The target is a bacterial hemerythrin-like domain-containing protein.

Target sequence: MQFIVWSDFFSTGINYIDGQHKKLIDIANDFHASVKNNANKSTMFSILNHLVSYAEEHFADEELIMRKAGVSAEHFEYHKDLHEKLTLSVFELNSELERGEPKTLHEIEVFLNDWLIKHILEEDRKMLPYSAKLKNYNPMMN

Starting minibinder sequence: MSEEEREEAYERSAREQEAIFEEIDELLDRGEATPERIRELLERALEIAERFPEISLEFQRYLNRLHERLQQ

Structure prediction before any mutation:
Amino acid sequence: MQFIVWSDFFSTGINYIDGQHKKLIDIANDFHASVKNNANKSTMFSILNHLVSYAEEHFADEELIMRKAGVSAEHFEYHKDLHEKLTLSVFELNSELERGEPKTLHEIEVFLNDWLIKHILEEDRKMLPYSAKLKNYNPMMN
Amino acid sequence: MSEEEREEAYERSAREQEAIFEEIDELLDRGEATPERIRELLERALEIAERFPEISLEFQRYLNRLHERLQQ
């Protein structure tokens, strides 16, 4: 049973970004399952570190795409600030878990959902107006 | 905003979002739902959820249930 199921409602219209969002959802679902199944702390930390690492790569790719799209400086800076805050929030959770601070499954669900939904639905879908020229853009093909 | 005012805002937001979910379900029950209308309603429900993480989690849970319903 997946915690978050991909919905077309999440789509940015940019295939590269949508693919990365699906991967972020997969990793978040893995972390949720590790908490739900009482995996050992080493397993939880490994998955959470994977989430951080992948998110950092994803955010860098998004910022490159936003520059290619020509979004306003204001829009770009706001989005970049959100990325920094989201990255820090995952580091903070990892720190709390490492210190042995107890977390319920529900608290993890609220965190993961707020983290993903705020990024995907509240911000990245704002790229839809730019998607016609970027639908198949791949930043890895410099 | 006082704690009482924040709690009242939360309760209003939760009720408003639930009413939207009911509207989507009613449209589907009557065979009157269109993808465009469902998306419009989901956008409104998302906007309501913005300030309250618990309401945002309920939005996501509704999306999962909607996905399952549309698979059938």
């Amino acid at each position: 049973m997946q915690f978050i199921v991909w919905s077309d409602f999440f789509s940015t219209g940019i295939n590269y970004i949508d693919g990365q969002h699906k991967k972020l959802i997969d990793i978040a679902n893995d972390f949720h399952a590790s908490v739900k199944n009482n995996a050992n702390k080493s397993t939880m930390f490994s998955i959470l570190n994977h989430l951080v690492s992948y998110a950092e790569e994803h955010f860098a790719d998004e910022e490159l795409i936003m520059r290619k799209a020509g979004v306003s400086a204001e829009h770009f800076e706001y989005h970049k600030d959100l990325h920094e805050k989201l990255t820090l929030s995952v580091f903070e959770l990892n720190s709390e878990l490492e210190r042995g601070e107890p977390k319920t499954l529900h608290e993890i669900e609220v965190f993961l959902n707020d983290w993903l939904i705020k990024h995907i639905l509240e911000e990245d879908r704002k790229m839809l107006p730019y998607s016609a020229k970027l639908k198949n853009y791949n930043p890895m093909m410099n | 905003m006082s704690e009482e005012e924040r709690e009242e805002a939360y309760e209003r937001s939760a009720r408003e979002q639930e009413a939207i979910f009911e509207e989507i379900d009613e449209l589907l029950d009557r065979g009157e739902a269109t993808p465009e209308r469902i998306r419009e309603l989901l956008e409104r429900a998302l906007e309501i959820a913005e300030r309250f993480p618990e309401i945002s989690l309920e939005f996501q849970r509704y999306l999962n249930r909607l996905h399952e319903r549309l698979q059938q």

All structures and outcomes are computed rather than measured, with effects on binding judged by a model's score for the interface.

## Mutant 1: E54M/L57N/N64W

These edits lie in binder helix 3. E54 hydrogen-bonds to target H106, L57 rests against target F3, E109, V110 and N113, and N64 hydrogen-bonds to the target backbone at F3 and V5. By the score, the mutant is far inferior to the starting design, which remains the running best. It cannot be placed reliably on the target, so its contacts are unknown. Losing a nonpolar leucine and a backbone-pairing amide together is a plausible cause.

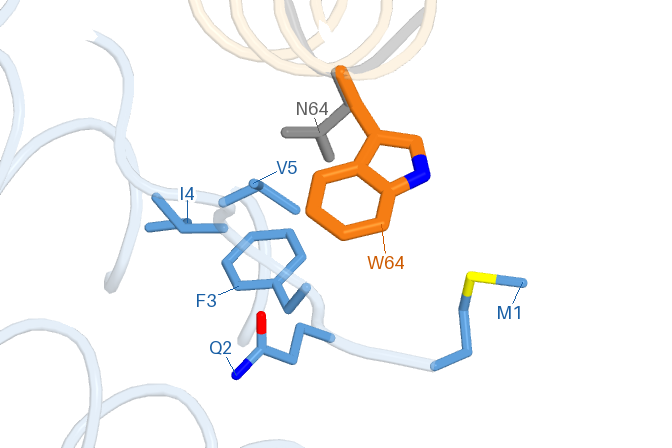
N64W near target M1, Q2, F3, I4 and V5, overlaid on the earlier pose, with the old side chain gray, the new one orange and target residues blue. These views use one predicted model apiece and draw its polar contacts as dashes; only those that persist from model to model count as bonds in the text.

## Mutant 2: P35E

Glutamate replaces P35, a residue of binder helix 2 with no persistent target contact. The score is essentially unchanged, and the edit is dropped. E35 also stays clear of the target, and a new contact between binder E50 and target E122 brings no evident benefit.

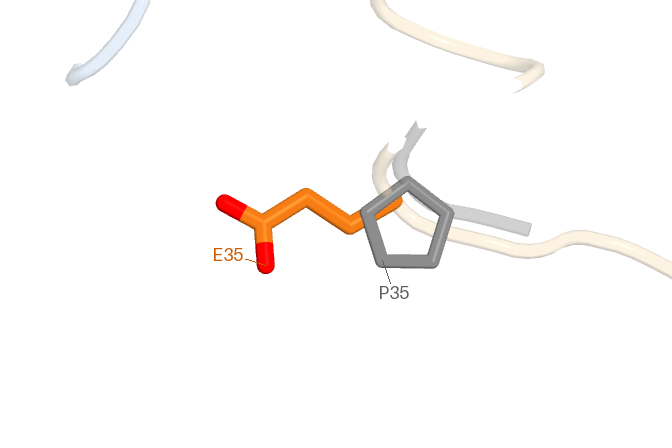
P35E, with no target residue near enough to draw.

## Mutant 3: L42I/L46G/E54K/Q60K

In binder helix 2, L42 and L46 lie against target F9, and L46 also reaches target L121. In helix 3, E54 hydrogen-bonds to target H106, while Q60 bonds to the backbone of target F3 and touches I4. Changing all four gives a far inferior score, and none of the edits is kept. No dependable pose emerges. Glycine may remove hydrophobic surface and loosen the helix, and lysine may be a poor substitute for the glutamine amide, but the effects cannot be separated.

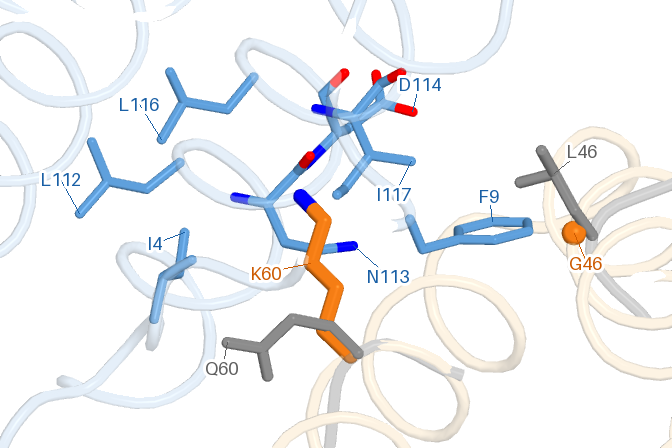
Q60K and L46G overlaid on the earlier pose, with target I4, F9, N113, I117 and nearby residues.

## Mutant 4: E43M/E54R/R61K/N64K

Binder E43 touches target F9 and forms a salt bridge with target R125, while binder R61 forms one with target E109. E54 and N64 supply the binder's hydrogen bonds to target H106 and the F3 and V5 backbone, respectively. The mutant is far inferior by the score and is discarded. Its position on the target is uncertain, so the explanation is tentative: several polar pairings are disturbed at once, and lysine cannot both donate and accept hydrogen bonds as asparagine does.

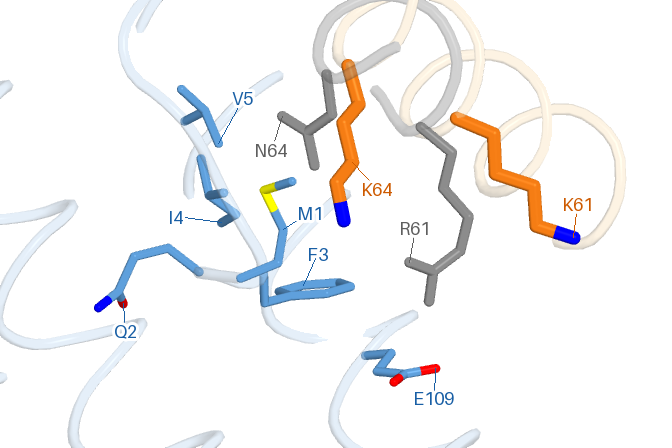
N64K and R61K with target M1, Q2, F3, I4, V5 and E109.

## Mutant 5: P53Y/S56R/Q60L/R61N

Along binder helix 3, P53 grazes target V110 and D114, S56 hydrogen-bonds to target N113, Q60 bonds to the target F3 backbone, and R61 pairs with target E109. The combination is inferior by the score, so the starting design stands.

Y53 now meets target V110, and L60 lies against target F3, I4 and N113 without the backbone hydrogen bond. R56 gains a salt bridge to target D114 but sits near the like charge of K118. N61 makes no lasting contact, and binder E54 and L57 lose target H106 and E109, respectively. Charge repulsion and the missing Q60 amide may outweigh the added contacts.

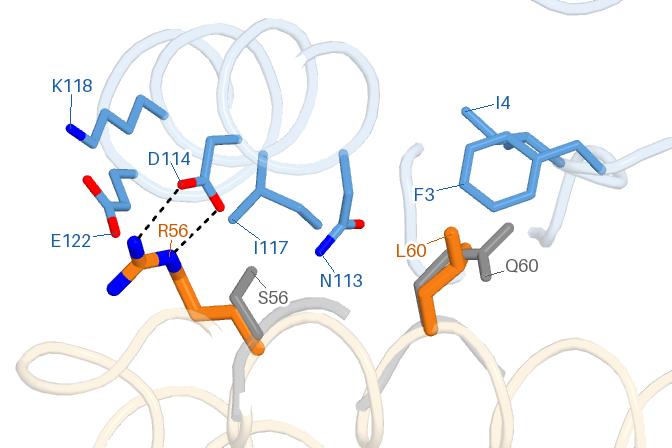
Q60L and S56R with target F3, I4, N113, D114, I117, K118 and E122.

## Mutant 6: S56L

Binder S56, in helix 3, hydrogen-bonds to target N113 through both its backbone and its hydroxyl. With leucine in its place the design is superior by the score and becomes the running best. L56 keeps the backbone bond and settles against target K118. The hydroxyl thus appears dispensable. Leucine probably suits the site because it can cover the hydrocarbon stem of the lysine without bringing a positive charge alongside it, as arginine does.

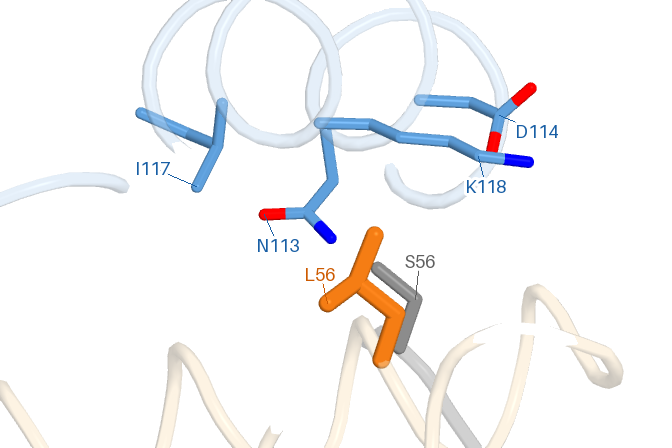
S56L with target N113, D114, I117 and K118.

## Mutant 7: L28V

This edit shortens L28 in binder helix 1, which has no regular partner on the target. The mutant scores level with the running best and is not retained. V28 is likewise outside the interface, and although binder P53 now rests on target D114, that makes no discernible difference.

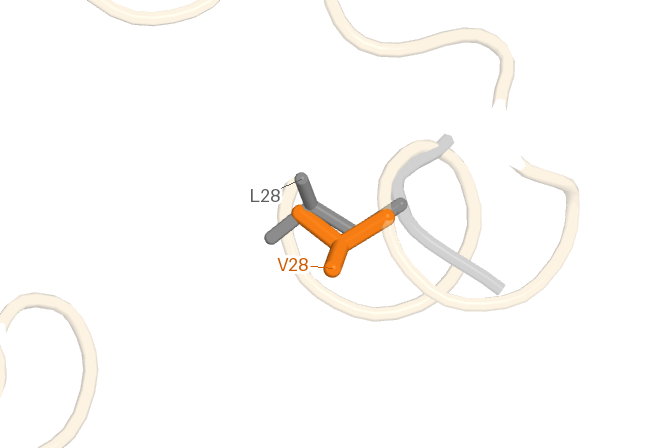
L28V, with no target residue within drawing range.

## Mutant 8: E7R/R39D/I55A

Of these binder residues, only R39 in helix 2 consistently touches the target, at F9. E7 lies in helix 1 and I55 in helix 3. By the score the result is inferior, leaving the S56L design as the running best. D39 only brushes target F9, and neither R7 nor A55 engages the target. Reduced cover of F9 could matter, or alanine could weaken the binder's own packing, but the contacts do not establish the cause.

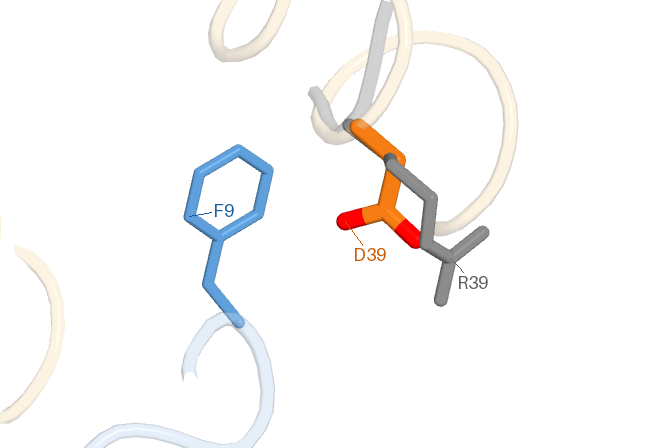
R39D beside target F9.

## Mutant 9: Y10V/R39D/E50F

Binder Y10, in helix 1, has no stable target contact. In helix 2, R39 leans on target F9, and E50 sits close to target E122, another negative charge. This mutant proves superior by the score, and all three edits join S56L in the running best.

F50 lies across target K118, L121 and E122, whereas V10 stays outside the interface and D39 scarcely reaches target F9. The likeliest reading is that phenylalanine exchanges charge repulsion for nonpolar contact, although no mutant tests it alone. The hydrogen bond from binder E54 to target H106 disappears, suggesting that it is not essential.

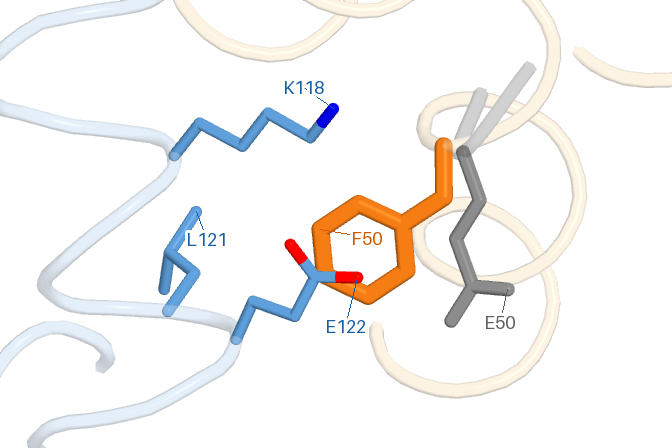
E50F with target K118, L121 and E122.

## Mutant 10: E7R

The edit reverses the charge of E7, which sits outside the interface in binder helix 1. The score hardly moves, and the running best is unchanged. R7 finds no target partner either, so the charge here seems to matter little to predicted binding.

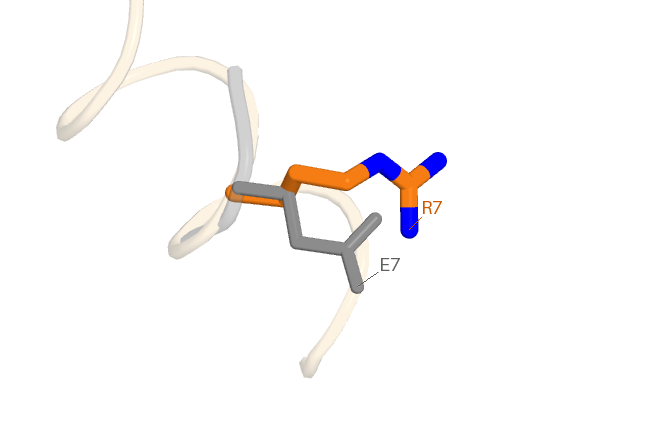
E7R, with no target residue close enough to show.

## Mutant 11: L28V

Valine again replaces the noncontacting L28 of binder helix 1, now in the design carrying Y10V/R39D/E50F/S56L. The mutant is comparable to the running best by the score and is set aside. As before, V28 has no sustained contact with the target, and the smaller side chain appears to be tolerated.

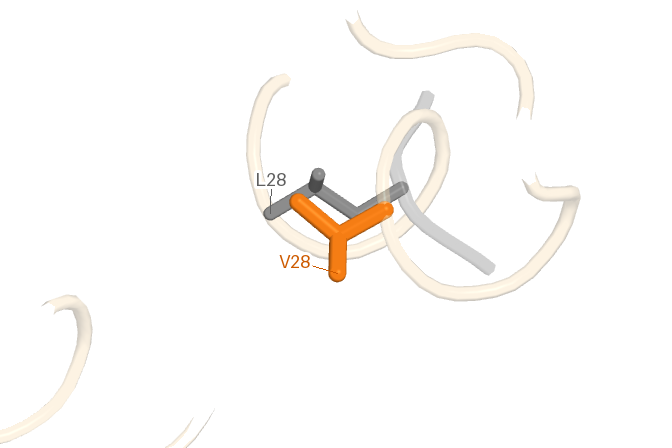
L28V, with no target residue near enough to appear.

## Mutant 12: E7R/E8R/L28V

Two charge reversals accompany L28V in binder helix 1, where none of the three original residues holds a target contact. The score is about the same, and the edits are not adopted. The new residues also remain outside the interface, which probably explains why so large a change in net charge has so little effect.

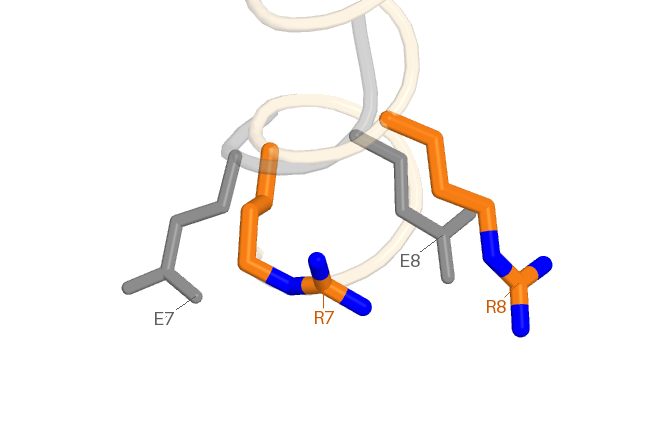
E7R and E8R, with no target residue in drawing range.

## Mutant 13: L57S/R61K/N64Y/H67W

In binder helix 3, L57 contacts target F3, E109 and N113, and R61 pairs with target E109. N64 bonds to the target backbone at F3 and V5, and H67 rests on that same valine. The mutant is far inferior to the running best by the score and is rejected. No reliable complex is predicted. Serine may be too small and polar to replace leucine, while the larger rings may crowd the target's N-terminal segment and displace the backbone bonds.

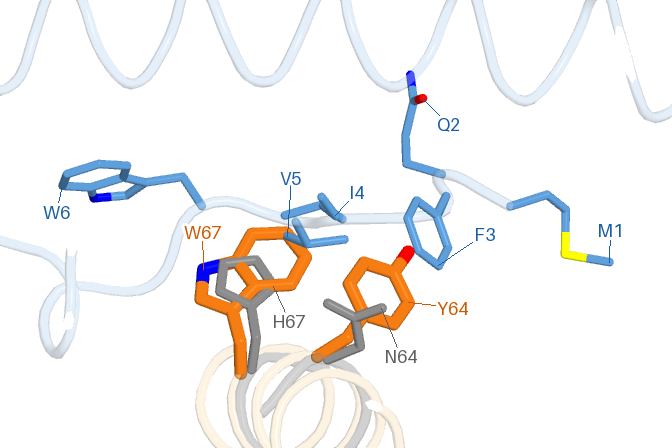
N64Y and H67W overlaid on the earlier pose, with target residues M1 through W6.

## Mutant 14: L42G

This edit removes the side chain of binder L42, which lies against target F9 from helix 2. The score marks the mutant as inferior, so leucine stays. G42 makes only glancing contact with F9. Because the edit is made alone, the loss can be assigned to this position, probably through reduced burial of the aromatic ring, the poor helix propensity of glycine, or both.

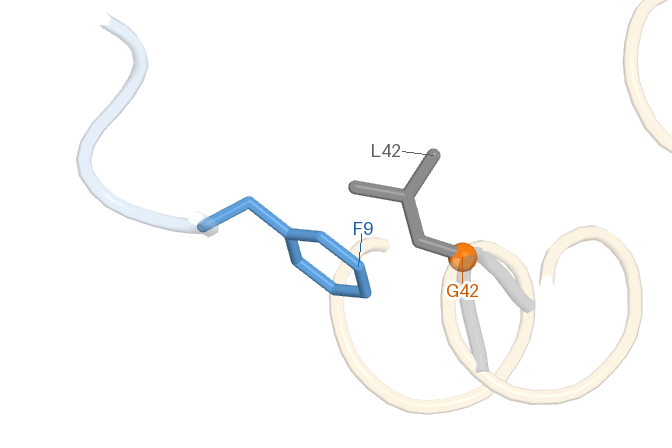
L42G beside target F9.

## Mutant 15: E43Y/F50R/Q60H/R61Y

In binder helix 2, E43 contacts target F9 and R125, and F50 covers target K118, L121 and E122. In helix 3, Q60 bonds to the target F3 backbone and touches I4 and N113, while R61 pairs with target E109. Together the edits yield a far inferior score, and none is carried forward. The pose is too uncertain to show new contacts. Plausible costs include losing the salt bridge to target R125, placing a positive charge near target K118 and removing the Q60 amide.

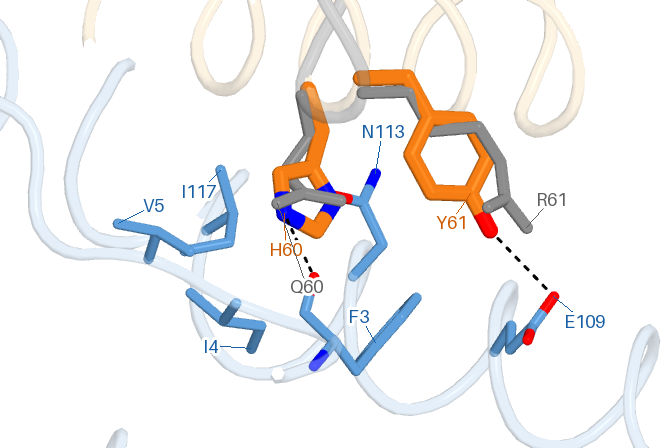
Q60H and R61Y with target F3, I4, V5, E109, N113 and I117.

## Mutant 16: D39E/E43L/F50H

All three edits fall in binder helix 2. D39 grazes target F9, E43 touches that ring and pairs with target R125, and F50 spans target K118, L121 and E122. By the score this mutant is far inferior, and the running best holds.

E39 reaches target F9 and takes over the salt bridge to R125, while L43 still touches F9. H50 hydrogen-bonds to target E122 but no longer covers K118 or L121. Binder L46 shifts from target L121 to E122, and binder L56 loses both target N113 and K118. Weaker packing around target K118 and L121 is a likely cause, apparently not offset by new contacts from binder P53 and Q60 to target V110 and F3.

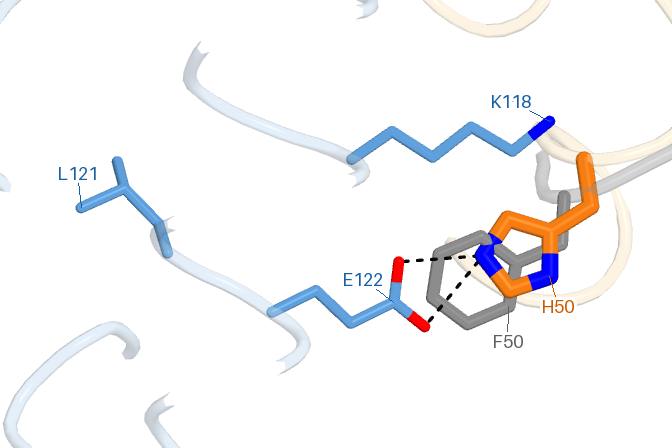
F50H with target K118, L121 and E122.

## Mutant 17: E7R/L28V/E47P/R61L

Binder E7 and L28 in helix 1 and E47 in helix 2 have no persistent target contacts, whereas R61 in helix 3 forms the salt bridge with target E109. The mutant is superior by the score, and all four edits enter the running best.

L61 gives up the salt bridge and rests against target F3, while R7, V28 and P47 remain outside the interface. Covering an aromatic ring may be worth more than an ion pair that competes with water. E7R and L28V are each neutral alone, which points toward R61L or E47P, but these two are not separated. Proline often distorts a helix, and the contacts do not reveal its role here.

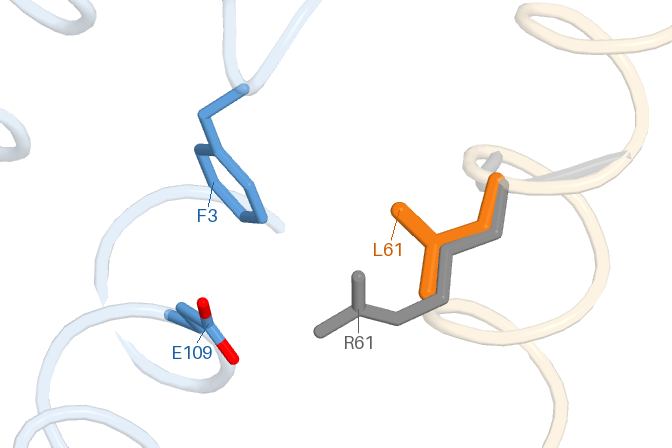
R61L with target F3 and E109.

## The resulting design and the target's preferences

Mutant 17 is the overall best. It carries E7R/Y10V/L28V/R39D/E47P/E50F/S56L/R61L, is far superior to the starting design by the score, and has a confidently predicted interface.

Final sequence: MSEEERREAVERSAREQEAIFEEIDELVDRGEATPERIDELLERALPIAFRFPEILLEFQLYLNRLHERLQQ

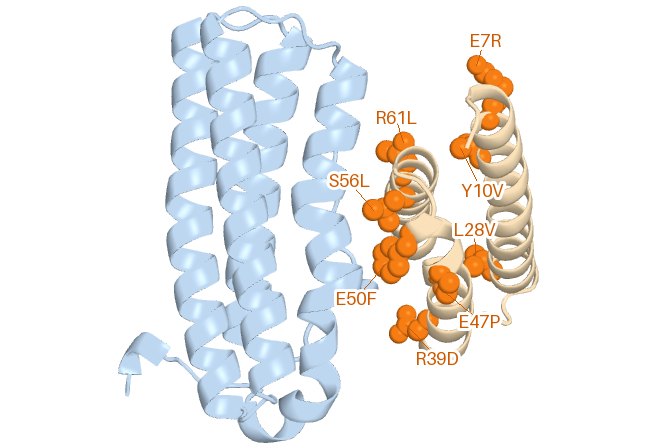
The whole final complex, with the target pale blue, the binder pale orange and side chains that differ from the start as orange spheres.

The predictions favor a largely nonpolar face on binder helices 2 and 3. Binder L42, L46 and F59 surround target F9, the latter two also reach target L121, and binder L63 meets target F10. Hydrophobic side chains appear to suit even the charged patch nearby, with leucine at binder position 56 against target K118 and phenylalanine at position 50 across target K118, L121 and E122. Leucines at binder positions 57 and 61 cover target F3, and binder H67 rests on target V5.

The favored designs also preserve specific polar contacts. The amides of binder Q60 and N64 bond to the target's N-terminal backbone, the binder backbone at position 56 bonds to target N113, and acidic binder E43 pairs with target R125. Every mutant that replaces E43, Q60 or N64 is inferior by the score, though always in company with other edits.

The predictions disfavor glycine at binder position 42. Less certainly, because the evidence comes from combined edits, they disfavor glycine at 46, charged or polar residues at 50, small polar residues at 57, and aromatic residues or lysine at 64. The hydrogen bond to target H106 and the salt bridge to target E109 appear expendable, and the edits tested at binder positions 7, 8 and 28 offer no predicted gain in binding by themselves.